How does a small protein grip a surface made largely of greasy helical side chains, with acidic groups among them? Nonpolar atoms need a close fit, while charges need either water or a partner. That is the problem posed by this site on a signal transduction histidine kinase dimerisation/phosphoacceptor domain-containing protein from Acetobacteraceae.

Target sequence, possibly a single domain: MAALAGLARPVQHDINNLLTVVFANLEMLKRTAAAGGPQRQLDRIQEAARRFEGTSRAILSMLRRPAAGEVTIRLSEVIAAMQPLLHLLLPAPGALTLEIAVEDRPVRIDRAALEEALLALAEQAAETLPRGSGIRLAVVRRESCSELAIVAPQGTSLPALATLAALAEASGGSGTVEDGCCRLTLPPEVLAATPA

Starting 80-residue minibinder: MSYPEKYARLRDTVLRRFAYYREERGLSPPEALVHVLADLARDFGERAALAGFVFFAAAASGALDHPLAQRLIRRNLKRV

Backbone model:
């Protein structure tokens, strides 16, 4: 264990440098490769490298973040940062649809608990959803709140939806779960003035 | 194989192979990690390699007790 201590940041930096070299060489090969099979093979290699970059970044970023209870976040940023992990947990690309509003309002929530519940949701979906079906996650900007809406096929049991709703209520918002659909609303954070 | 046994095998493989690539082959930390992950993927499958990466990242960050690390490792070893 001591041999690994403190290597996370240097390793991420060096992974990024190595991936830069890989992408540059893939682009060079794609310029000269024959059409058809060779191009498709290079495309598949490039896609795999992009997935590794996104997945490694998401894992390392999440593990380096201290578990600090409630923190200020934007739902859009957290959901987008988790997208590679959510896709990884689900069996097919079509099993997850994300609709993410831009410029949603900052909220206070236990980010680690949110992330864990979303990973649990994806795992449960992978085990219980019918083949060819999926879940939809939408981050919606509302006038007076930020909203996370989750839609799953009717009659699906996904225990993580109740966890997410309870988390929203613990955070000063509300959460409802009805027939495989979940809607979390969180009030916007109002920054307090710092005393002089 | 039980989860504790799978976890111990993962931990021991990651630590032993990483040390091998670092010390015997003289590879940098990220190069050694890539070879360890390739060994795990070859010998135990892609899910084992992902679990190995999460283990390495958590160990390197002092975060092995982090709930998300534990969940990701367990989930990916469950299918090995």

All structures and binding outcomes here are computed, and none is measured. Each variant is built on the best design so far and compared with it. Residues belong to the binder unless marked as the target's.

## Variant 1: R75H

What does R75H do in helix 4, given that the starting design has no reliable placement on the target?

Result: Predicted binding is essentially unchanged, and the start is retained. With the shorter, mostly neutral histidine, the placement remains too uncertain to assign contacts.

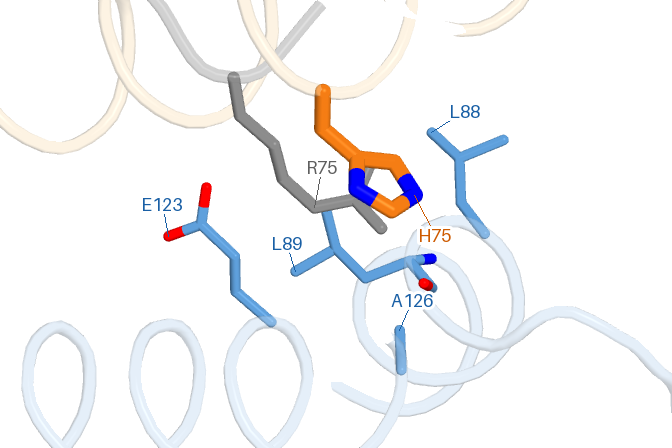
R75H near target L88, L89, E123 and A126, with the old side chain gray, the new one orange and target residues blue. Throughout, dashed lines are the polar contacts of just the one model drawn; the text follows the consensus of the predictions, so the two can differ.

## Variant 2: A58I+L68M

How does A58I+L68M fare, adding bulk in helix 3 and flexibility in helix 4 where no partners are yet defined?

Result: The pair is disfavored by the calculation. The binder still lacks a dependable position, so contacts cannot explain the decline.

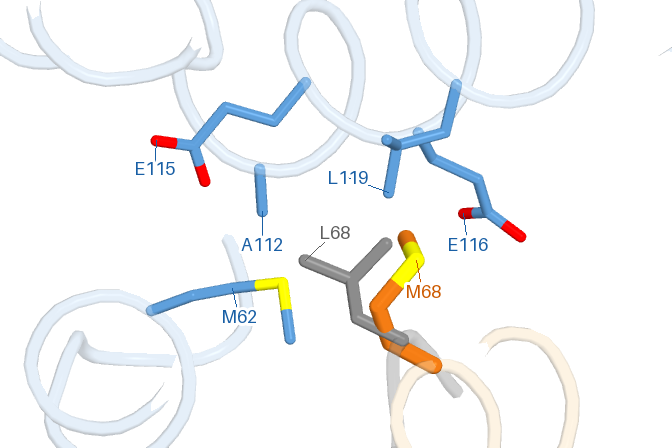
L68M beside target M62, E116 and L119.

## Variant 3: P30A

What follows from P30A, which replaces a helix 2 proline that has no assignable contacts?

Result: The swap is predicted to boost binding greatly and is carried forward. The binder now takes a defined position, with A30 against target D14. Alanine restores the backbone NH that proline lacks and takes less room, which may let helix 2 settle against the target.

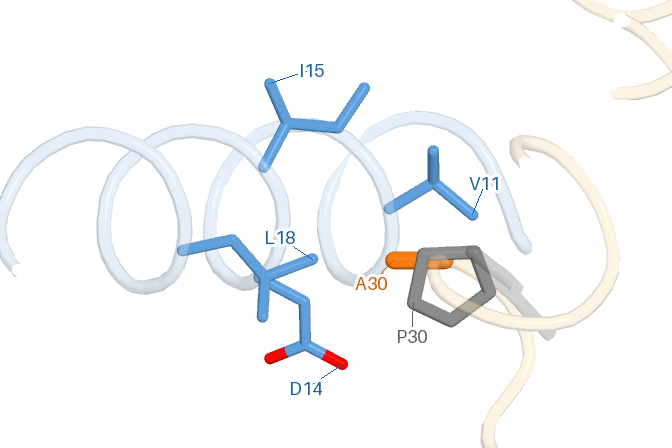
P30A among target V11, D14, I15 and L18.

## Variant 4: F18V+A60F

F18 in helix 1 rests on target L4 and L7. A60 in helix 3 meets target L7 and A8, and shares a backbone hydrogen bond with target G6. What does F18V+A60F do?

Result: The modelled interface deteriorates sharply, and no reliable placement survives. Valine may fall short of the leucines, or phenylalanine may force the closely spaced backbones apart.

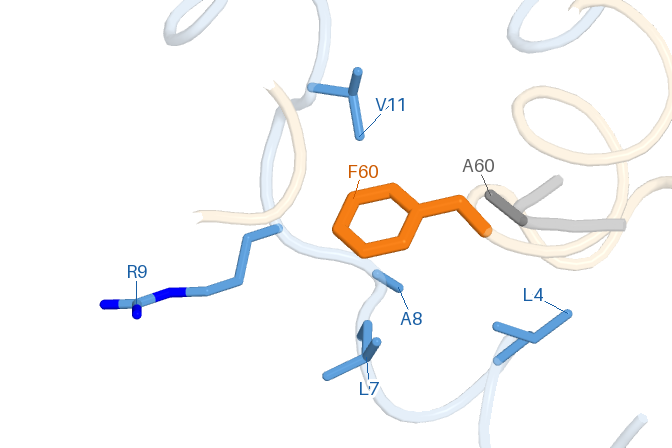
A60F with target L4, L7, A8 and V11.

## Variant 5: R75H

R75 now lies against target L89 and hydrogen-bonds to its backbone. How does R75H behave in this setting?

Result: It is predicted to diminish binding. H75 still touches target L89 but makes no hydrogen bond, perhaps because its reach is too short in this arrangement.

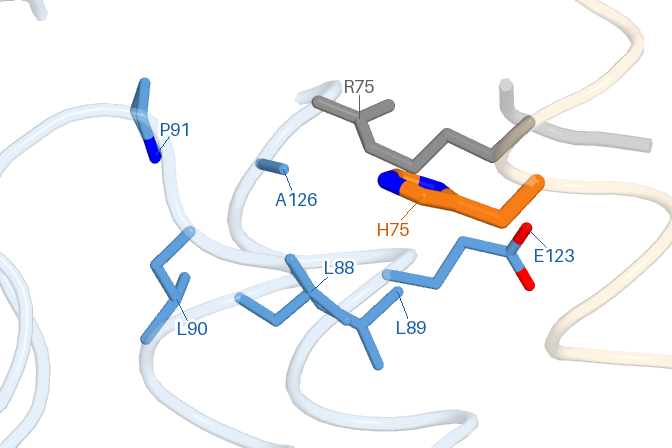
R75H near target L88, L89, L90 and P91.

## Variant 6: F56Y+A58L

In helix 3, F56 covers target L4, L7 and V11, while A58 grazes target L63. What comes of F56Y+A58L?

Result: The calculation strongly disfavors the pair, and the binder's position becomes uncertain. Burying a hydroxyl among nonpolar groups could be costly, as could crowding in a leucine, but the two effects are not separated.

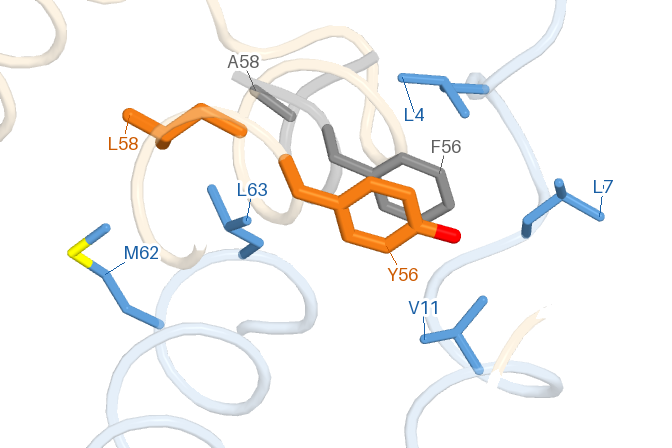
F56Y+A58L with target L4, L7, V11, M62 and L63.

## Variant 7: S61Y+R75M

S61 in helix 3 touches target L63 and R64, and R75 hydrogen-bonds to target L89. What is the effect of S61Y+R75M?

Result: Predicted binding holds about level, so neither swap is kept. Y61 adds target A8 and L60 to its neighbors, and M75 trades the hydrogen bond for contact with target L119 and E123. K78 gains a salt bridge to target E123, but A57, A60 and L68 lose some packing, so gains and losses plausibly cancel.

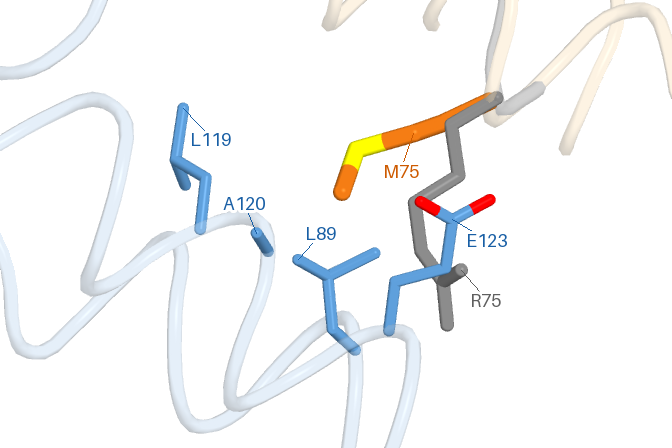
R75M near target L89, L119, A120 and E123, with the old binder laid onto the new pose.

## Variant 8: L68Q

L68 nestles among target M62, L63, L85 and L119. What happens when L68Q puts an amide there?

Result: The modelled interface deteriorates. Q68 keeps target M62 and L119 and reaches target E116, but leaves target L63 and L85. The lost nonpolar contact is the likely cost in this design.

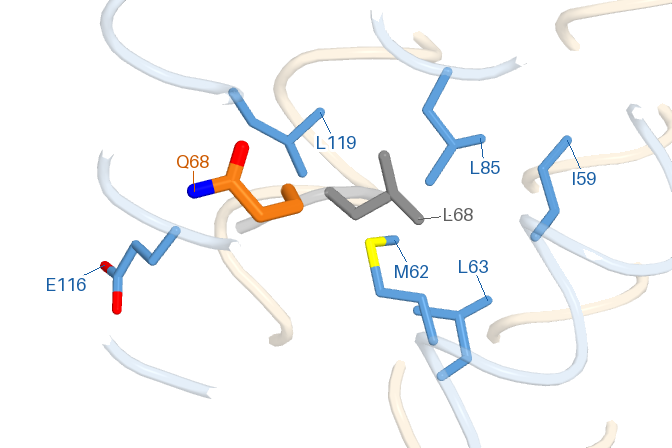
L68Q among target M62, L63, L85, E116 and L119.

## Variant 9: L68I

How does L68I compare, offering that same cluster a nonpolar side chain of equal size and different shape?

Result: This too is disfavored by the calculation. I68 misses target L63 and L85, suggesting that shape matters as well as greasiness. Elsewhere, A30 gains target V11, and the salt bridge from R71 moves from target E116 to E127.

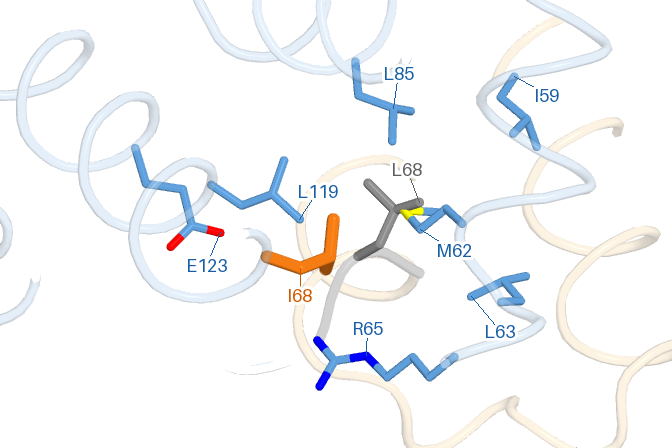
L68I among target M62, L63, L85 and L119.

## Variant 10: F53L+A57F

F53 contacts target S56, I59 and L60, while A57, a turn along helix 3, touches only target L60. What does moving the ring through F53L+A57F do?

Result: The modelled interface improves, and both swaps are kept. L53 meets target F52 and I59, while F57 spans target A8, V11, S56, I59 and L60. L37 also reaches target F52, and R47 hydrogen-bonds to the backbone of target L88 and L90. The relocated ring may help by bridging separate helical stretches, though neither swap is tested alone.

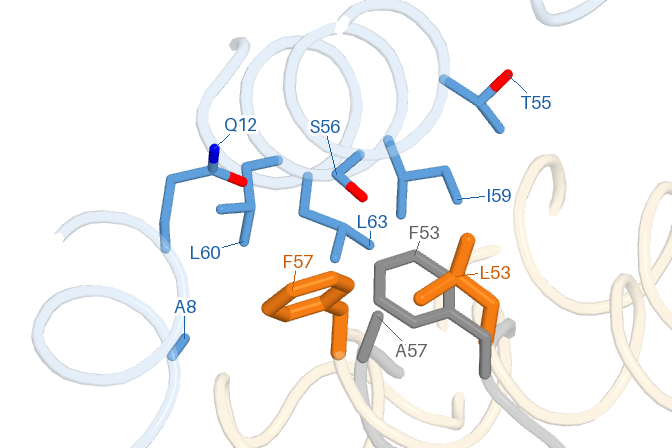
F53L+A57F with target A8, S56, I59 and L60.

## Variant 11: A30S+F57V

With A30 against target D14 and F57 stretching from target A8 to L60, how does A30S+F57V fare?

Result: It is predicted to diminish binding severely, leaving no trustworthy placement. Valine probably cannot fill the ring's space, and serine, a poorer helix former than alanine, may add to the cost.

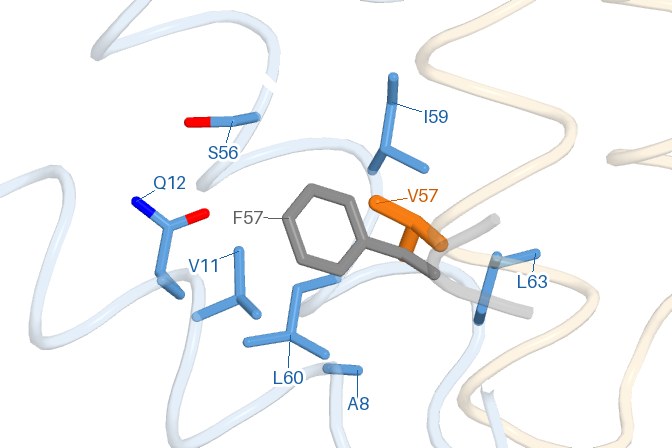
F57V with target A8, V11, S56, I59 and L60.

## Variant 12: A30D+A60M

A30 adjoins target D14, and A60 sits against target L4, L7 and A8. What follows from A30D+A60M?

Result: The pair is heavily disfavored by the calculation. D30 touches target L18 but brings its negative charge close to target D14. M60 keeps the backbone hydrogen bond and reaches target V11, while F56 loses that contact and L37 loses target F52. Charge repulsion and crowding are both plausible causes.

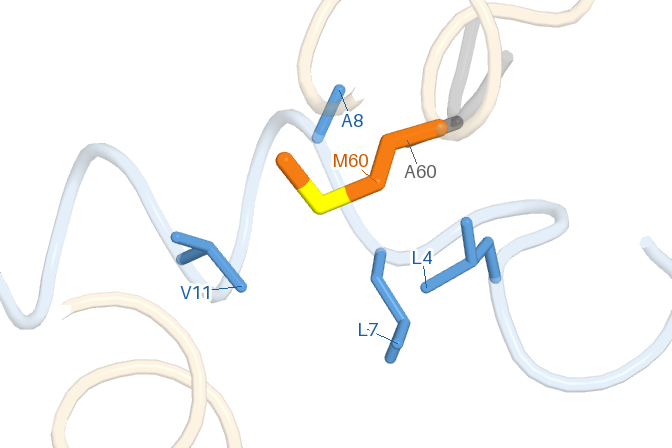
A60M beside target L4, L7, A8 and V11.

## Variant 13: F56S

F56 now leans on target L4 and V11. What does a small polar side chain do here, in F56S?

Result: The modelled interface deteriorates. S56 only brushes target L4 and L7, and hydrogen bonds from A60 to target G6 and from R47 to target L90 disappear. New contacts from V14, F18 and P29 apparently cannot replace the ring's nonpolar surface.

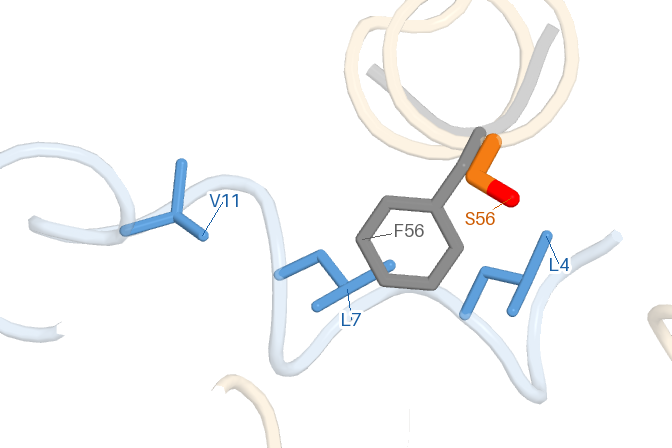
F56S beside target L4, L7 and V11.

## Variant 14: L15R

L15 in helix 1 touches target L4. What happens when L15R introduces a charge?

Result: The calculation shows no clear preference, and leucine stays. R15 lies against target M1 instead, where its charged tip can probably remain in water.

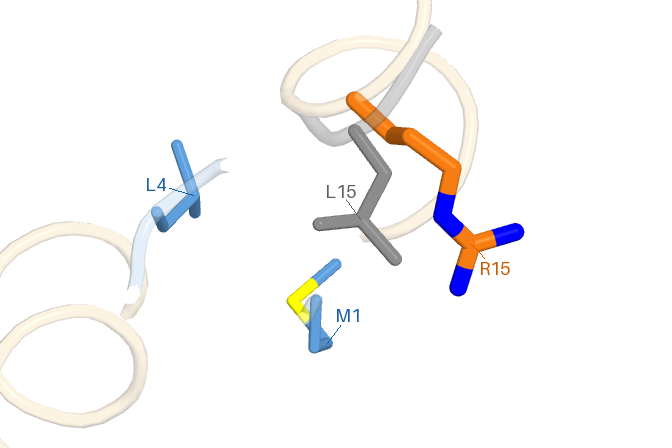
L15R near target M1 and L4.

## Variant 15: A30M+V54K

A30 meets target D14, and V54 in helix 3 meets target I59. What do the longer side chains of A30M+V54K bring?

Result: Predicted binding diminishes steeply, and the binder can no longer be placed reliably. Lysine may bury a charge against target I59, methionine may be too large for its spot, or both.

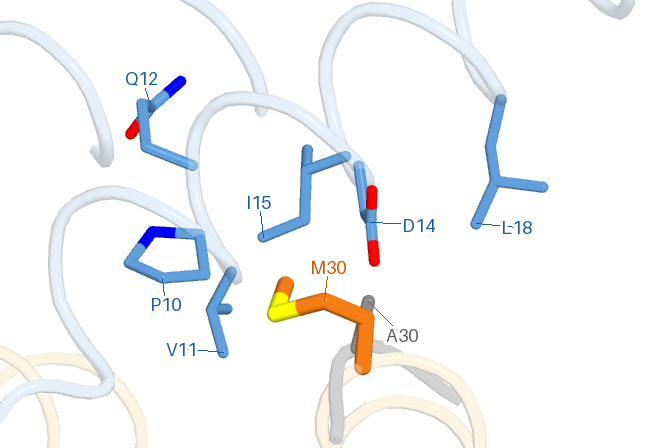
A30M near target V11, D14, I15 and L18, with the variant laid onto the earlier design's pose.

## Variant 16: A60T+R71K

A60 fits against target L4, L7 and A8. R71 in helix 4 forms salt bridges with target E116 and E123, hydrogen-bonds to the former's backbone and touches target A120. How does A60T+R71K fare?

Result: The modelled interface deteriorates greatly. T60 keeps alanine's contacts, but K71 merely touches target E123, and R47 and N76 lose hydrogen bonds to the target backbone. Lysine seems unable to reproduce arginine's branched network, although threonine may also strain helix 3.

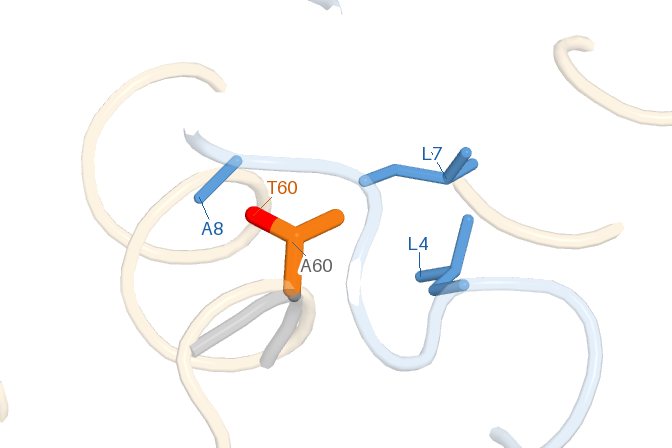
A60T beside target L4, L7 and A8.

## Variant 17: V34I+L68Q

V34 in helix 2 has no consistent target partner, and L68 now contacts target M62, E116 and L119. What does V34I+L68Q do?

Result: The pair is favored by the calculation and carried forward. I34 grazes target L18, Q68 keeps target M62 and L119, and R71 gains target L89, while R47 and R79 lose hydrogen bonds. These contacts do not readily explain the gain. Glutamine may cost less than before because L68 has already left target L63 and L85.

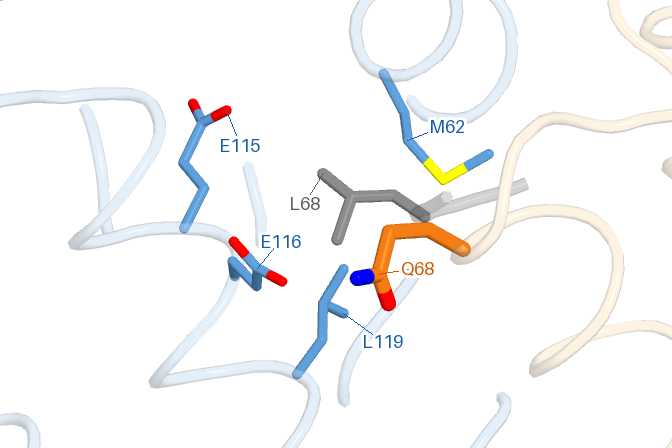
L68Q with target M62, E115, E116 and L119.

## Variant 18: F56W+R75H

F56 rests on target L4 and V11, while R75 touches target L89 and A126, hydrogen-bonding to the latter's backbone. What comes of F56W+R75H?

Result: Together they are predicted to boost binding, and both are kept. W56 covers target L4, L7, A8 and V11, and H75 hydrogen-bonds to the backbone of target L89. I34 gains target F52, while A30 leaves target D14 and F57 leaves target V11. The broader ring is a plausible contributor, since R75H alone brings no gain in earlier settings, but histidine's new bond may also count.

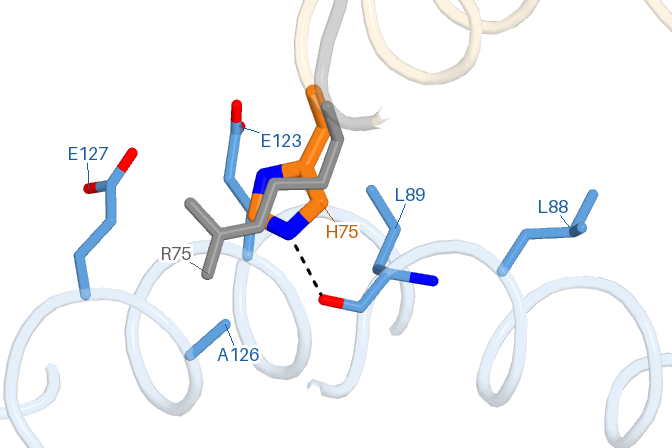
R75H near target L88, L89, E123, A126 and E127.

## What does this target want from a binder?

Variant 18 is the best overall, carrying P30A+V34I+F53L+F56W+A57F+L68Q+R75H, and is predicted to bind far better than the start.

Its sequence: MSYPEKYARLRDTVLRRFAYYREERGLSPAEALIHVLADLARDFGERAALAGLVFWFAAASGALDHPQAQRLIRHNLKRV

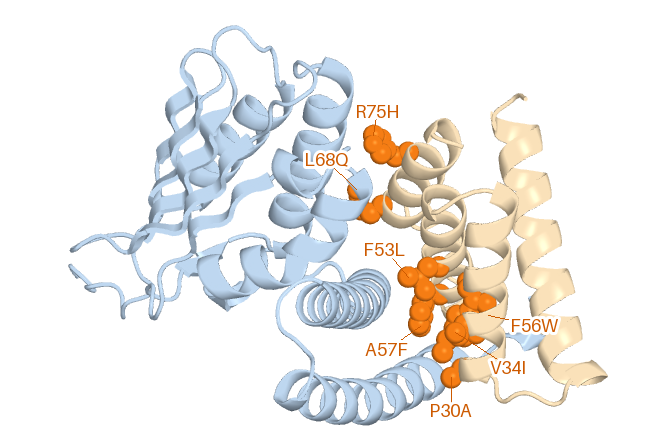
The final complex, with the target pale blue, the binder pale orange and side chains that differ from the start as orange spheres.

The predictions favor a nonpolar face on helix 3. Large rings suit position 56, over target L4, L7, A8 and V11, and position 57, between target A8 and S56, I59 and L60. Medium aliphatic side chains at 53 and 54 meet target I59. Around them, F18 covers target L4 and L7, I34 and L37 meet target F52, and L72 meets target M62, L88 and L89. Small alanine is the preferred choice among those tried at 30 and 60.

The favored polar contacts pair R71 and R74 with target E123, and K78 with target E127, while R47, H75 and N76 hydrogen-bond to the target backbone from L88 to L90. The choices at 68 and 75 appear to depend on the surrounding design, and position 15 tolerates arginine.

The predictions argue against proline at 30 and serine at 56. With less certainty, because the swaps come in pairs, they also discourage acid or bulk at 30, charge at 54, a small side chain at 57, larger ones at 58 and 60, and lysine in place of R71.